The target, a putative phosphoserine phosphatase 2 from the Parcubacteria group: MSIYLLRHGETIYQTEKKGLIYPLKESIESIGLTLNGRKMIEAVIPKIREASIDIIYASDFKRTRETAEIISKELKIECVFTDQLRDVNLGVYQGKPKELFYADCPNFLKDFNTRPLGGESLNDVKIRMVNFINNLDNTKNSLIISHGEPLWLLFNPDENGKKENYISLGEFRKL

The starting binder, a 113-residue nanobody: DVQLVESGGGLVQPGGSLRLSCAASESVNRIGIDAWYRQGPGEQRELVAVIFSTGSTVYADSVKGRFTISRDNAKNMVYLLMSNLRPEDTAVYYCNRGNVQPWGQGTQVTVSS

Computed backbone of the complex, before any changes:
């Protein structure tokens, strides 16, 4: 059994809306992949095929649903969608500029217990991601489709204010 | 097949301490993550403590400051030191060693006066 990770493809939040935090409702309902985001995912399919994935688990945000659907359709793999794989919930900062968030929460990347009002700490996310991994069927090769911070946290990064060894958009990585 | 055996549970009074142990039949830590879970009566199994291959630890809010997870790689053991125990800590405690399945039988911890 092996566990593989994939970060969703490009959305307008990497281009036209760069610097903004995703709004929560629109992430569920409307914010999907750009055309380039779709091509990005299609390009990684040969690597994913070689891993002999048995099942896909994906965050239920549109950007991760669309990423999962491209792969599932091409490779004929079952998908299960879950809110347990969602991006970090930054609470009152959803939809706001990232600059505002880090100005208000300057220790967010230096102390993973920092919890924005109405949101999650990075340790909260680490816990739910580890819990998800620990409850996977260990007889199957699983592909986990999620977001930057949740996937990055599974590699136990240092609490040093930097996002070292972060997972890139459309990056396929073995856990 | 790797088998997990939890031990060290028992009956303690509130404020007491226990040290749980998790033995594995062989070393299997493919993803470098070991954990303790607990399951109270009528409850879902809940993750309470995690230790990564680097030695870094994360705790559920309900146990922060009271529980300590540790690992001894030479003995192939993971431990949970529980201090200042409360009645709500009453549960069967299970370890997880790198997503090893099946789960062990667990060890019962009962905190009662």
């Amino acid at each position: 059994m092996s566990i593989y990770l994939l970060r969703h493809g490009e959305t307008i939040y990497q281009t036209e809306k760069k610097g903004l935090i995703y709004p929560l409702k629109e992430s569920i309902e409307s914010i999907g992949l750009t055309l380039n985001g779709r091509k990005m995912i299609e390009a990684v399919i040969p690597k994913i095929r070689e891993a002999s994935i048995d099942i896909i688990y994906a965050s239920d945000f549109k950007r991760t649903r669309e990423t999962a659907e491209i792969i599932s359709k091409e490779l004929k793999i079952e998908c299960v969608f879950t809110d347990q794989l969602r991006d970090v919930n930054l609470g009152v900062y959803q939809g706001k500029p990232k600059e505002l968030f880090y100005a208000d929460c300057p220790n967010f990347l230096k102390d993973f217990n920092t919890r924005p009002l109405g949101g999650e700490s990075l340790n909260d996310v680490k816990i739910r991601m580890v819990n998800f991994i620990n409850n996977l069927d260990n007889t199957k090769n699983s592909l986990i489709i999620s977001h930057g911070e949740p996937l990055w946290l599974l590699f136990n990064p240092d609490e040093n204010g930097k996002k070292e060894n972060y997972i890139s958009l459309g990056e396929f990585r073995k856990l | 097949d790797v088998q997990l055996v939890e031990s060290g549970g028992g009956l303690v009074q509130p404020g007491g301490s226990l040290r749980l142990s998790c033995a594995a039949s062989e070393s299997v830590n493919r993803i470098g993550i070991d954990a303790w879970y607990r399951q109270g009566p009528g409850e879902q199994r809940e993750l309470v403590a995690v230790i990564f291959s680097t030695g870094s630890t994360v705790y559920a809010d309900s146990v922060k400051g009271r529980f300590t997870i540790s690992r001894d790689n030479a003995k192939n053991m993971v431990y949970l030191l529980m201090s200042n125990l409360r009645p709500e800590d009453t549960a069967v405690y299970y370890c997880n060693r790198g997503n090893v399945q099946p789960w062990g039988q667990g060890t019962q911890v009962t905190v009662s006066s």

The site centred on a helical stretch of the target from Asn123 to Asn135, where hydrophobic Ile127, Val130 and Ile133 lay among polar residues. Around it were the target's Leu136 to Asn138 loop, its Leu153 to Asn156 segment, Asn113 and Arg115, and a greasy patch formed by the chain ends at Met1, Ile3 and Leu175. The nanobody met this surface with its framework and all three binding loops, CDR1 to CDR3.

Residues are numbered sequentially along each chain, without an antibody numbering scheme. All structures and outcomes here are a model's predictions, plausible but untested by experiment. Each mutant was built from the best design so far, called the parent sequence.

## Mutant 1: R30Q

For R30Q, the model expected binding to fall. Arg30, in the binder's CDR1, had only grazed the target's Met1, and glutamine found no lasting contact. So faint an interaction does little to explain the loss. Arginine stayed.

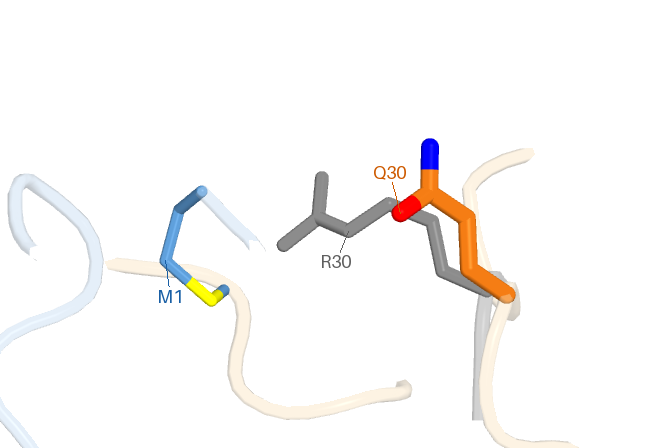
R30Q beside the target's Met1, with the old side chain in gray, the new one in orange and the target in blue. Here and below, any dashes link polar atoms that lie close in one sampled model; only those that persist from model to model count as bonds in the text.

## Mutant 2: Q101R

Q101R made predicted binding weaker. In CDR3, Gln101 had hydrogen-bonded to the backbone of the target's Leu136 while resting against Asn138. Arginine kept the Asn138 contact but bonded to the target's backbone at Asn134 instead. The shorter, neutral glutamine probably fitted this loop better, and it was retained.

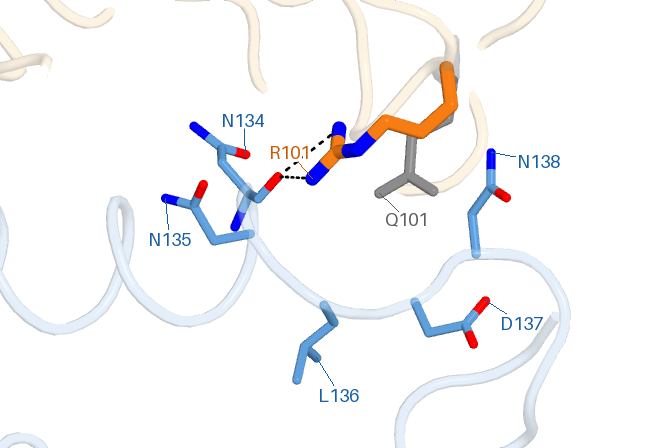
Q101R with target residues Asn134 through Asn138.

## Mutant 3: I31F

Against the target, the I31F mutant was predicted to perform better than the parent sequence. Ile31 in CDR1 had reached only the target's Leu175, whereas phenylalanine also lay against Met1 and Ile3. The binder's neighbouring Arg30 settled against Met1 too. The broad ring likely covered more of the hydrophobic patch where the target's chain ends meet. I31F was carried forward.

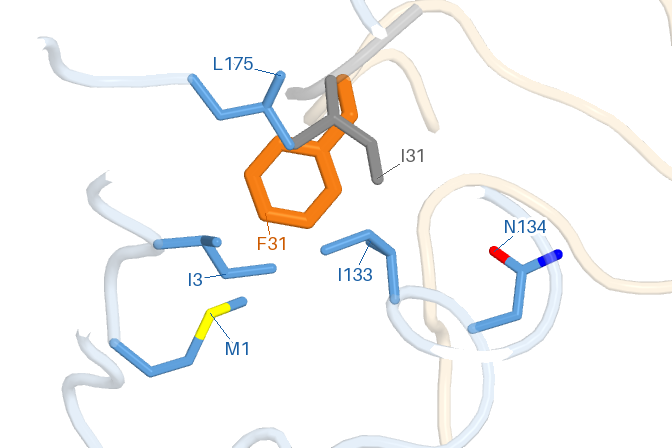
I31F with the target's Met1, Ile3, Ile133, Asn134 and Leu175.

## Mutant 4: F52T

With F52T, the model expected binding to drop. Phe52 in CDR2 had spanned the target's Lys126, Val130 and Asn156. Threonine touched only Asn156, and the binder's Thr54 lost its hydrogen bond to that residue. A small side chain apparently could not reach the nonpolar surface offered by the valine and the lysine's carbon chain. The mutation was dropped.

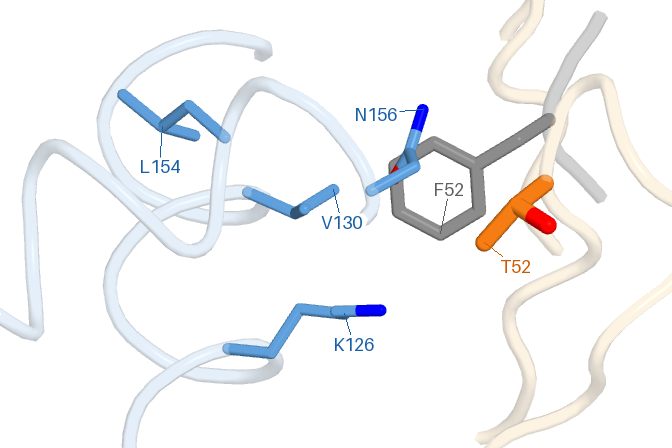
F52T with the target's Lys126, Val130, Leu154 and Asn156.

## Mutant 5: F52K

F52K made modelled binding far weaker and was discarded. The model could not place this mutant reliably on the target, so its contacts are unknown. One plausible cause is that a flexible, positively charged chain replaced a ring that had sat against the target's hydrophobic Val130 and positive Lys126.

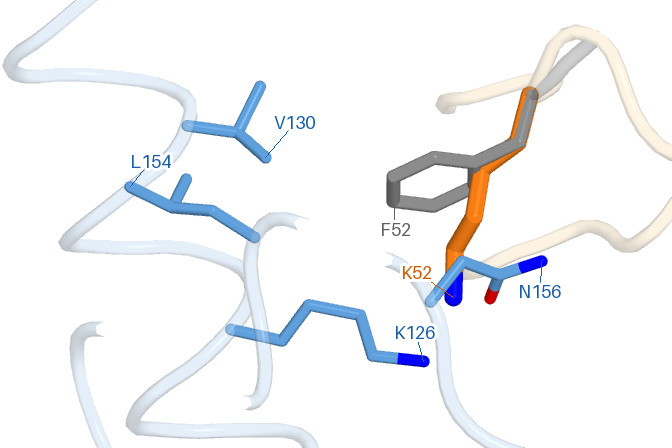
F52K laid onto the parent's pose, with the target's Lys126, Val130, Leu154 and Asn156.

## Mutant 6: V100Y

The V100Y mutant performed far worse than the parent sequence in the predictions. Val100 in CDR3 had merely brushed the target's Asn138, yet with tyrosine no dependable binding arrangement emerged. The contacts don't explain this, though the bulky ring may have disturbed the binder's flanking Asn99 and Gln101. Valine remained.

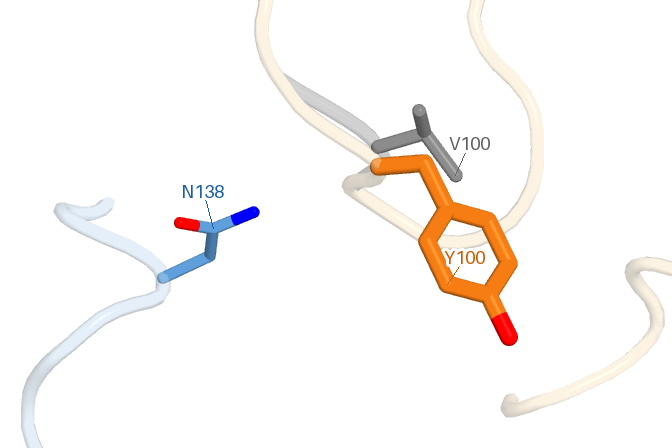
V100Y with the target's Asn138.

## Mutant 7: F52W

For F52W, the model expected binding to rise. Tryptophan preserved phenylalanine's contacts with the target's Lys126, Val130 and Asn156, and added a hydrogen bond to the backbone of Leu154. Its ring system carries an NH donor that phenylalanine lacks, which seems to suit a nonpolar surface with exposed backbone at its edge. F52W joined I31F in the parent sequence.

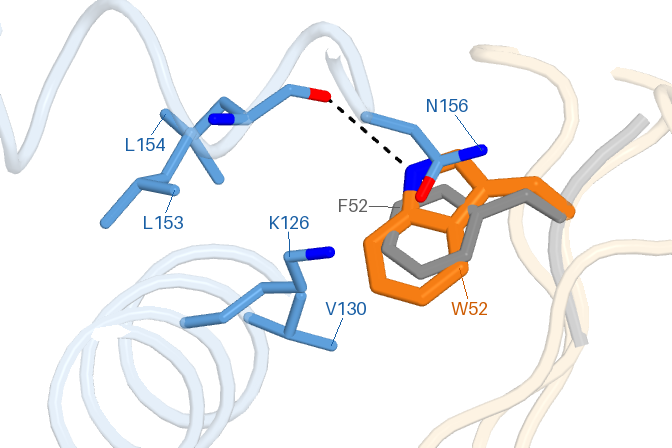
F52W with the target's Lys126, Val130, Leu153, Leu154 and Asn156.

## Mutant 8: S56G

S56G made predicted binding stronger. Ser56 in CDR2 had hydrogen-bonded to the target's Asn156. Glycine hardly met that residue, and the bond from the binder's Thr54 to it disappeared too. Lost contacts don't account for a gain, but glycine may have eased the CDR2 turn or left more room for the target. The parent sequence now carried I31F/F52W/S56G.

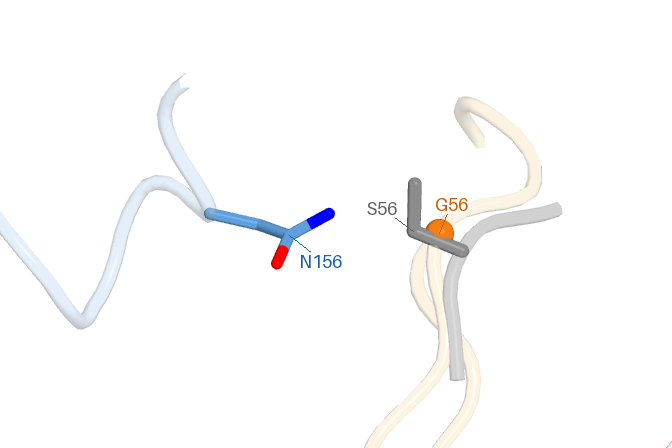
S56G with the target's Asn156.

## Mutant 9: T57D

In the model, the T57D mutant performed about on par with the parent sequence. Neither threonine nor aspartate at this CDR2 position made persistent contact with the target, so the new negative charge presumably had little to attract or repel. The mutation was not adopted.

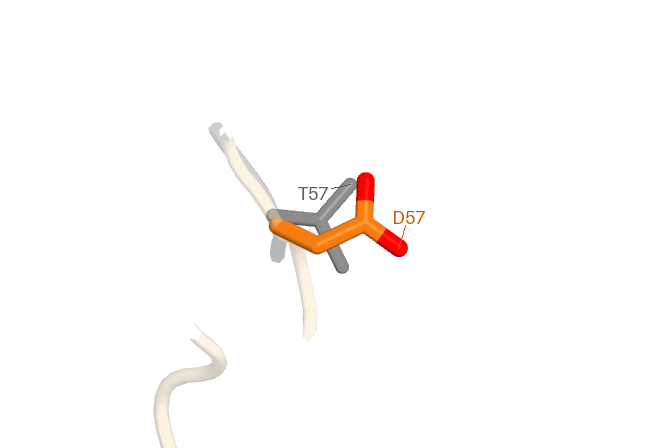
T57D, with no target residue near enough to be drawn.

## Mutant 10: W52H

For W52H, the model expected binding to fall sharply. Histidine stayed against the target's Asn156 but gave up Lys126, Val130 and the backbone bond to Leu154. Hydrogen bonds appeared from the binder's Thr54 to the target's Asn156, and from the binder's Asn99 to the backbone of the target's Ile133, without making up the difference. The smaller, more polar ring was probably a poor cover for the helix. Tryptophan stayed.

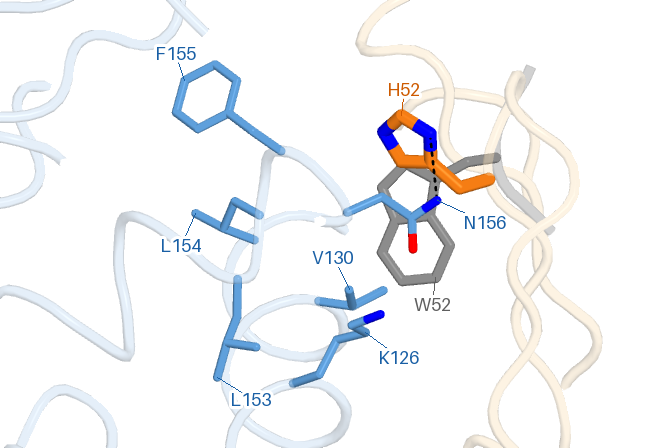
W52H with the target's Lys126, Val130 and Leu153 through Asn156.

## Mutant 11: F31Q

F31Q weakened computed binding. Glutamine still lay against the target's Ile3 and Leu175 but lost Met1. As with isoleucine earlier, less of the patch was covered, and a polar amide was likely a poorer partner for these greasy side chains. Phenylalanine was kept.

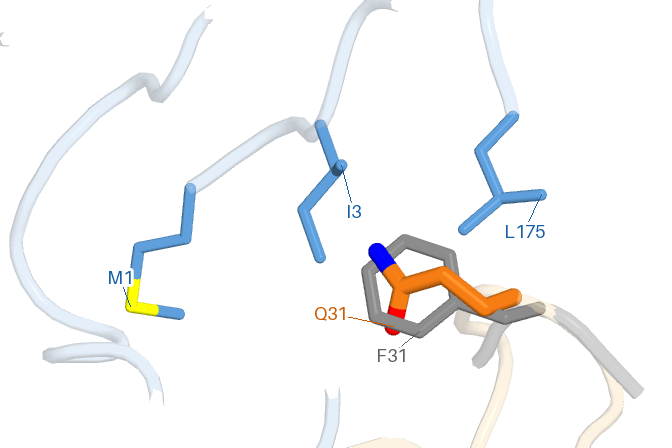
F31Q with the target's Met1, Ile3 and Leu175.

## Mutant 12: G56L

The G56L mutant was predicted to fare far worse than the parent sequence. Leucine leaned on the target's Asn156, which glycine had only skimmed, and the binder's Asn99 gained a hydrogen bond to the backbone of the target's Ile133. These added contacts leave the loss unexplained. Since both serine and leucine trailed glycine, the position may need minimal bulk or glycine's backbone freedom. Glycine remained.

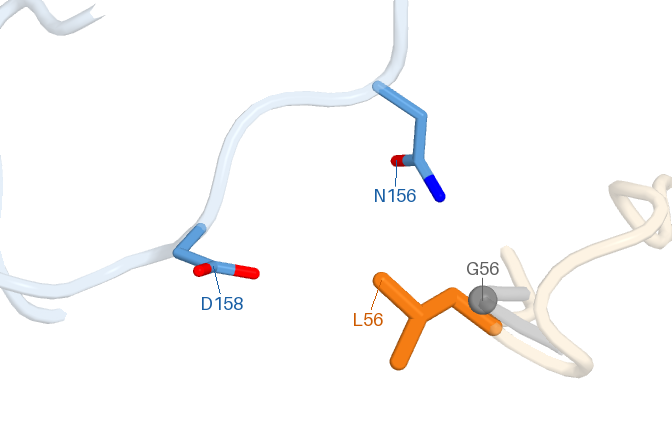
G56L with the target's Asn156 and Asp158.

## Mutant 13: N99G

With N99G, the model expected a steep drop in binding. Asn99 in CDR3 had nestled against the target's Met1 and Asn134, hydrogen-bonded to the backbone of Leu136, and used its own backbone to bond to Asn138. Glycine kept only glancing contact with Asn134 and Asn138. Removing the side chain seems to have cost the loop an anchor, and the mutation was dropped.

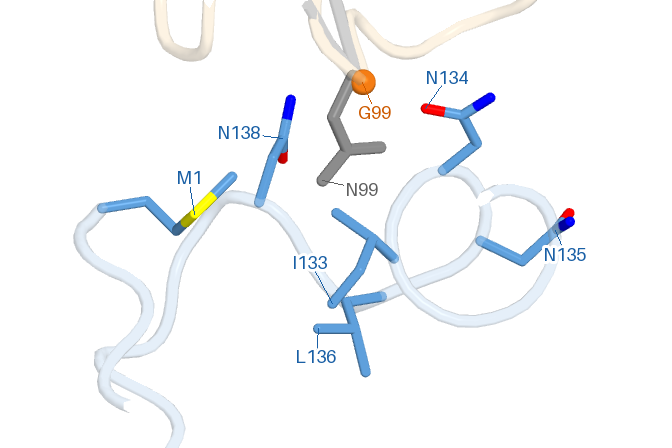
N99G with the target's Met1, Ile133 through Leu136, and Asn138.

## Mutant 14: R30Y

R30Y made predicted binding weaker. The binder's Arg30 had lightly touched the target's Met1 and Asn138, while tyrosine held no stable contact. This echoed the glutamine result. Arginine's reach or charge may help at the rim, although contacts this slight cannot settle the reason. The parent sequence was unchanged.

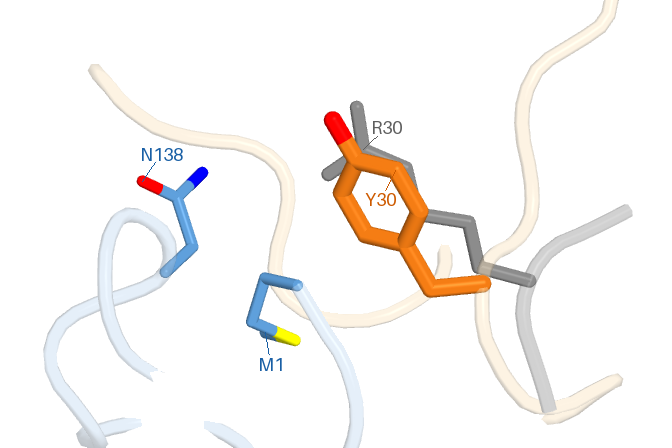
R30Y with the target's Met1 and Asn138.

## Mutant 15: V100P

Against the target, the modelled V100P mutant performed far worse than the parent sequence. Valine's faint contact with the target's Asn138 gave way to similarly faint ones with Asn134 and Leu136, which hardly explains so large an effect. Proline restricts the backbone and removes its NH, so it may, like tyrosine, have upset the shape of CDR3. Valine was retained.

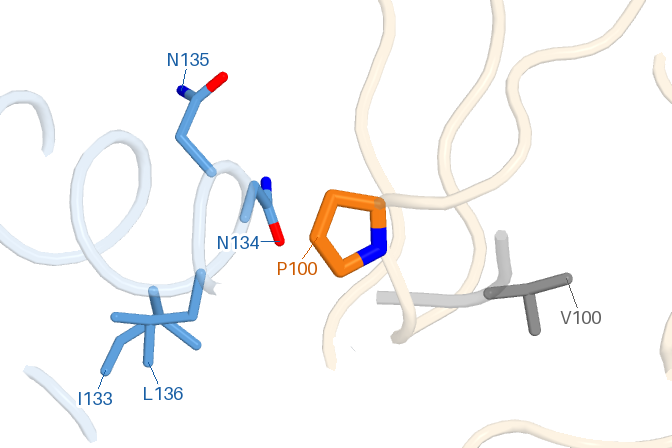
V100P with the parent binder laid onto the new pose, beside target residues Ile133 through Leu136.

## Mutant 16: N99L

For N99L, the model expected binding to fall a long way. Leucine kept the contacts with the target's Met1 and Asn134 and added Ile3 and Ile133, and its backbone still bonded to Asn138. It could not, however, make asparagine's hydrogen bond to the backbone of the target's Leu136. That bond, also missing with glycine, appears to be worth more than extra hydrophobic contact. Asparagine stayed.

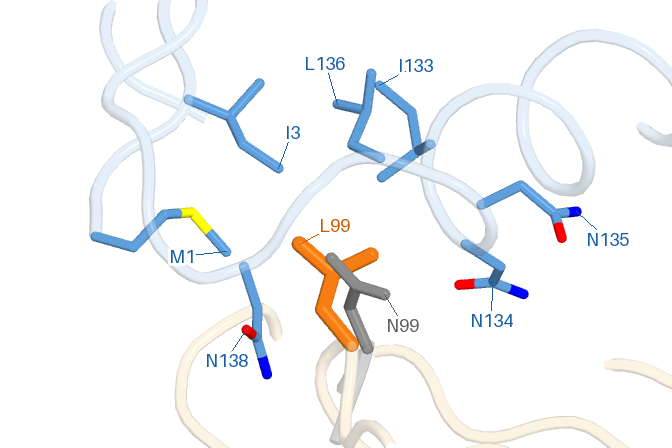
N99L with the target's Met1, Ile3, Ile133 through Leu136, and Asn138.

## Mutant 17: W52F

W52F made computed binding weaker. Phenylalanine still covered the target's Lys126, Val130 and Asn156, but the bond to the Leu154 backbone vanished. The binder's Thr54 regained its bond to Asn156, which did not compensate. Tryptophan's advantage therefore held with Gly56 in the binder, probably through its NH and larger surface, and it was kept.

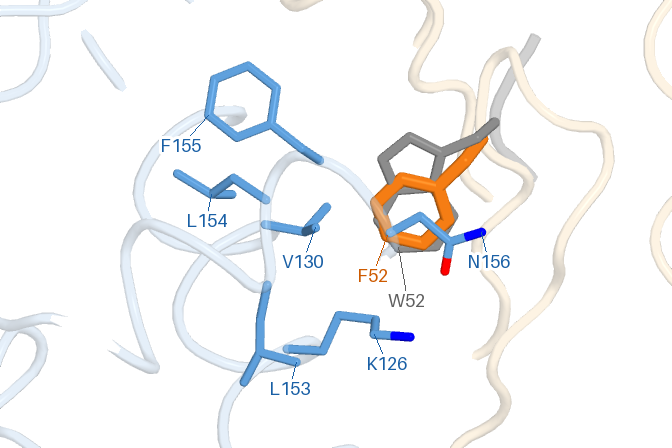
W52F with the target's Lys126, Val130 and Leu153 through Asn156.

## Mutant 18: N99I

The N99I mutant was predicted to perform far worse than the parent sequence. Isoleucine sat against the target's Met1, Ile3 and Ile133, but lost the Asn134 contact and the hydrogen bonds to Leu136 and Asn138. The binder's Tyr37 also stopped resting on Asn134, and its Gln101 lost the bond to the Leu136 backbone. Beyond lacking an amide, isoleucine branches close to the backbone, which may have displaced the loop. It was not adopted.

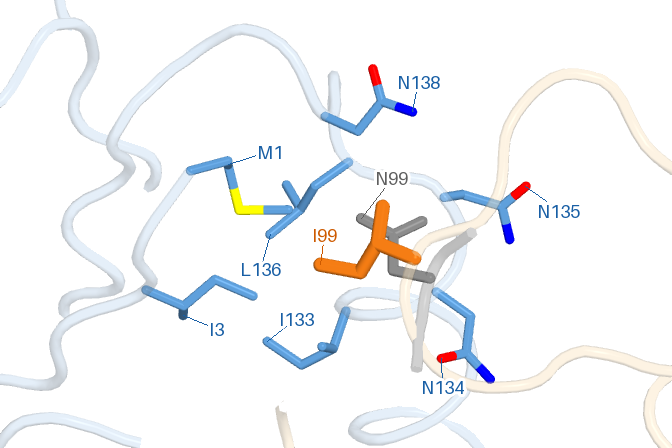
N99I with the target's Met1, Ile3, Ile133 through Leu136, and Asn138.

## The resulting design

The best design was I31F/F52W/S56G. It was predicted to bind far better than the starting nanobody, and the model was confident in its interface.

Its sequence: DVQLVESGGGLVQPGGSLRLSCAASESVNRFGIDAWYRQGPGEQRELVAVIWSTGGTVYADSVKGRFTISRDNAKNMVYLLMSNLRPEDTAVYYCNRGNVQPWGQGTQVTVSS

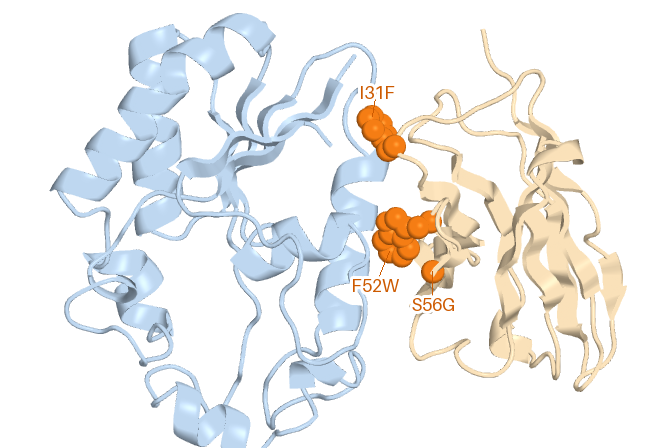
The whole final complex, with the target in pale blue, the binder in pale orange and the side chains changed by I31F/F52W/S56G as orange spheres.

## What this target wants

The predictions favored large aromatic side chains at two binder positions. At 31, phenylalanine covered the target's Met1, Ile3 and Leu175 more fully than isoleucine or glutamine. At 52, tryptophan did best, lying across the target's Lys126 and Val130 while bonding to the Leu154 backbone. In CDR3 the preference was for amides, with the binder's Asn99 and Gln101 both bonding to the backbone of the target's Leu136.

The framework supplied much of the remaining interface. The binder's Tyr37 hydrogen-bonded to the target's Asn131 and Asn134, and its Leu47, along with Val50 and Val58 of CDR2, lined the same helix. Its Asp61 formed a salt bridge with the target's Arg115, and its Lys64 bonded to the target's Asn113. These positions were never mutated, so their preferences remain untested.

The model disfavored small, polar or charged replacements at binder position 52, and glycine or aliphatic residues at 99, even when the latter reached more of the hydrophobic patch. Light contact did not make a position safe to change, either. The predictions favored keeping the binder's Arg30, Gly56 and Val100, and in particular avoiding leucine at 56 and tyrosine or proline at 100.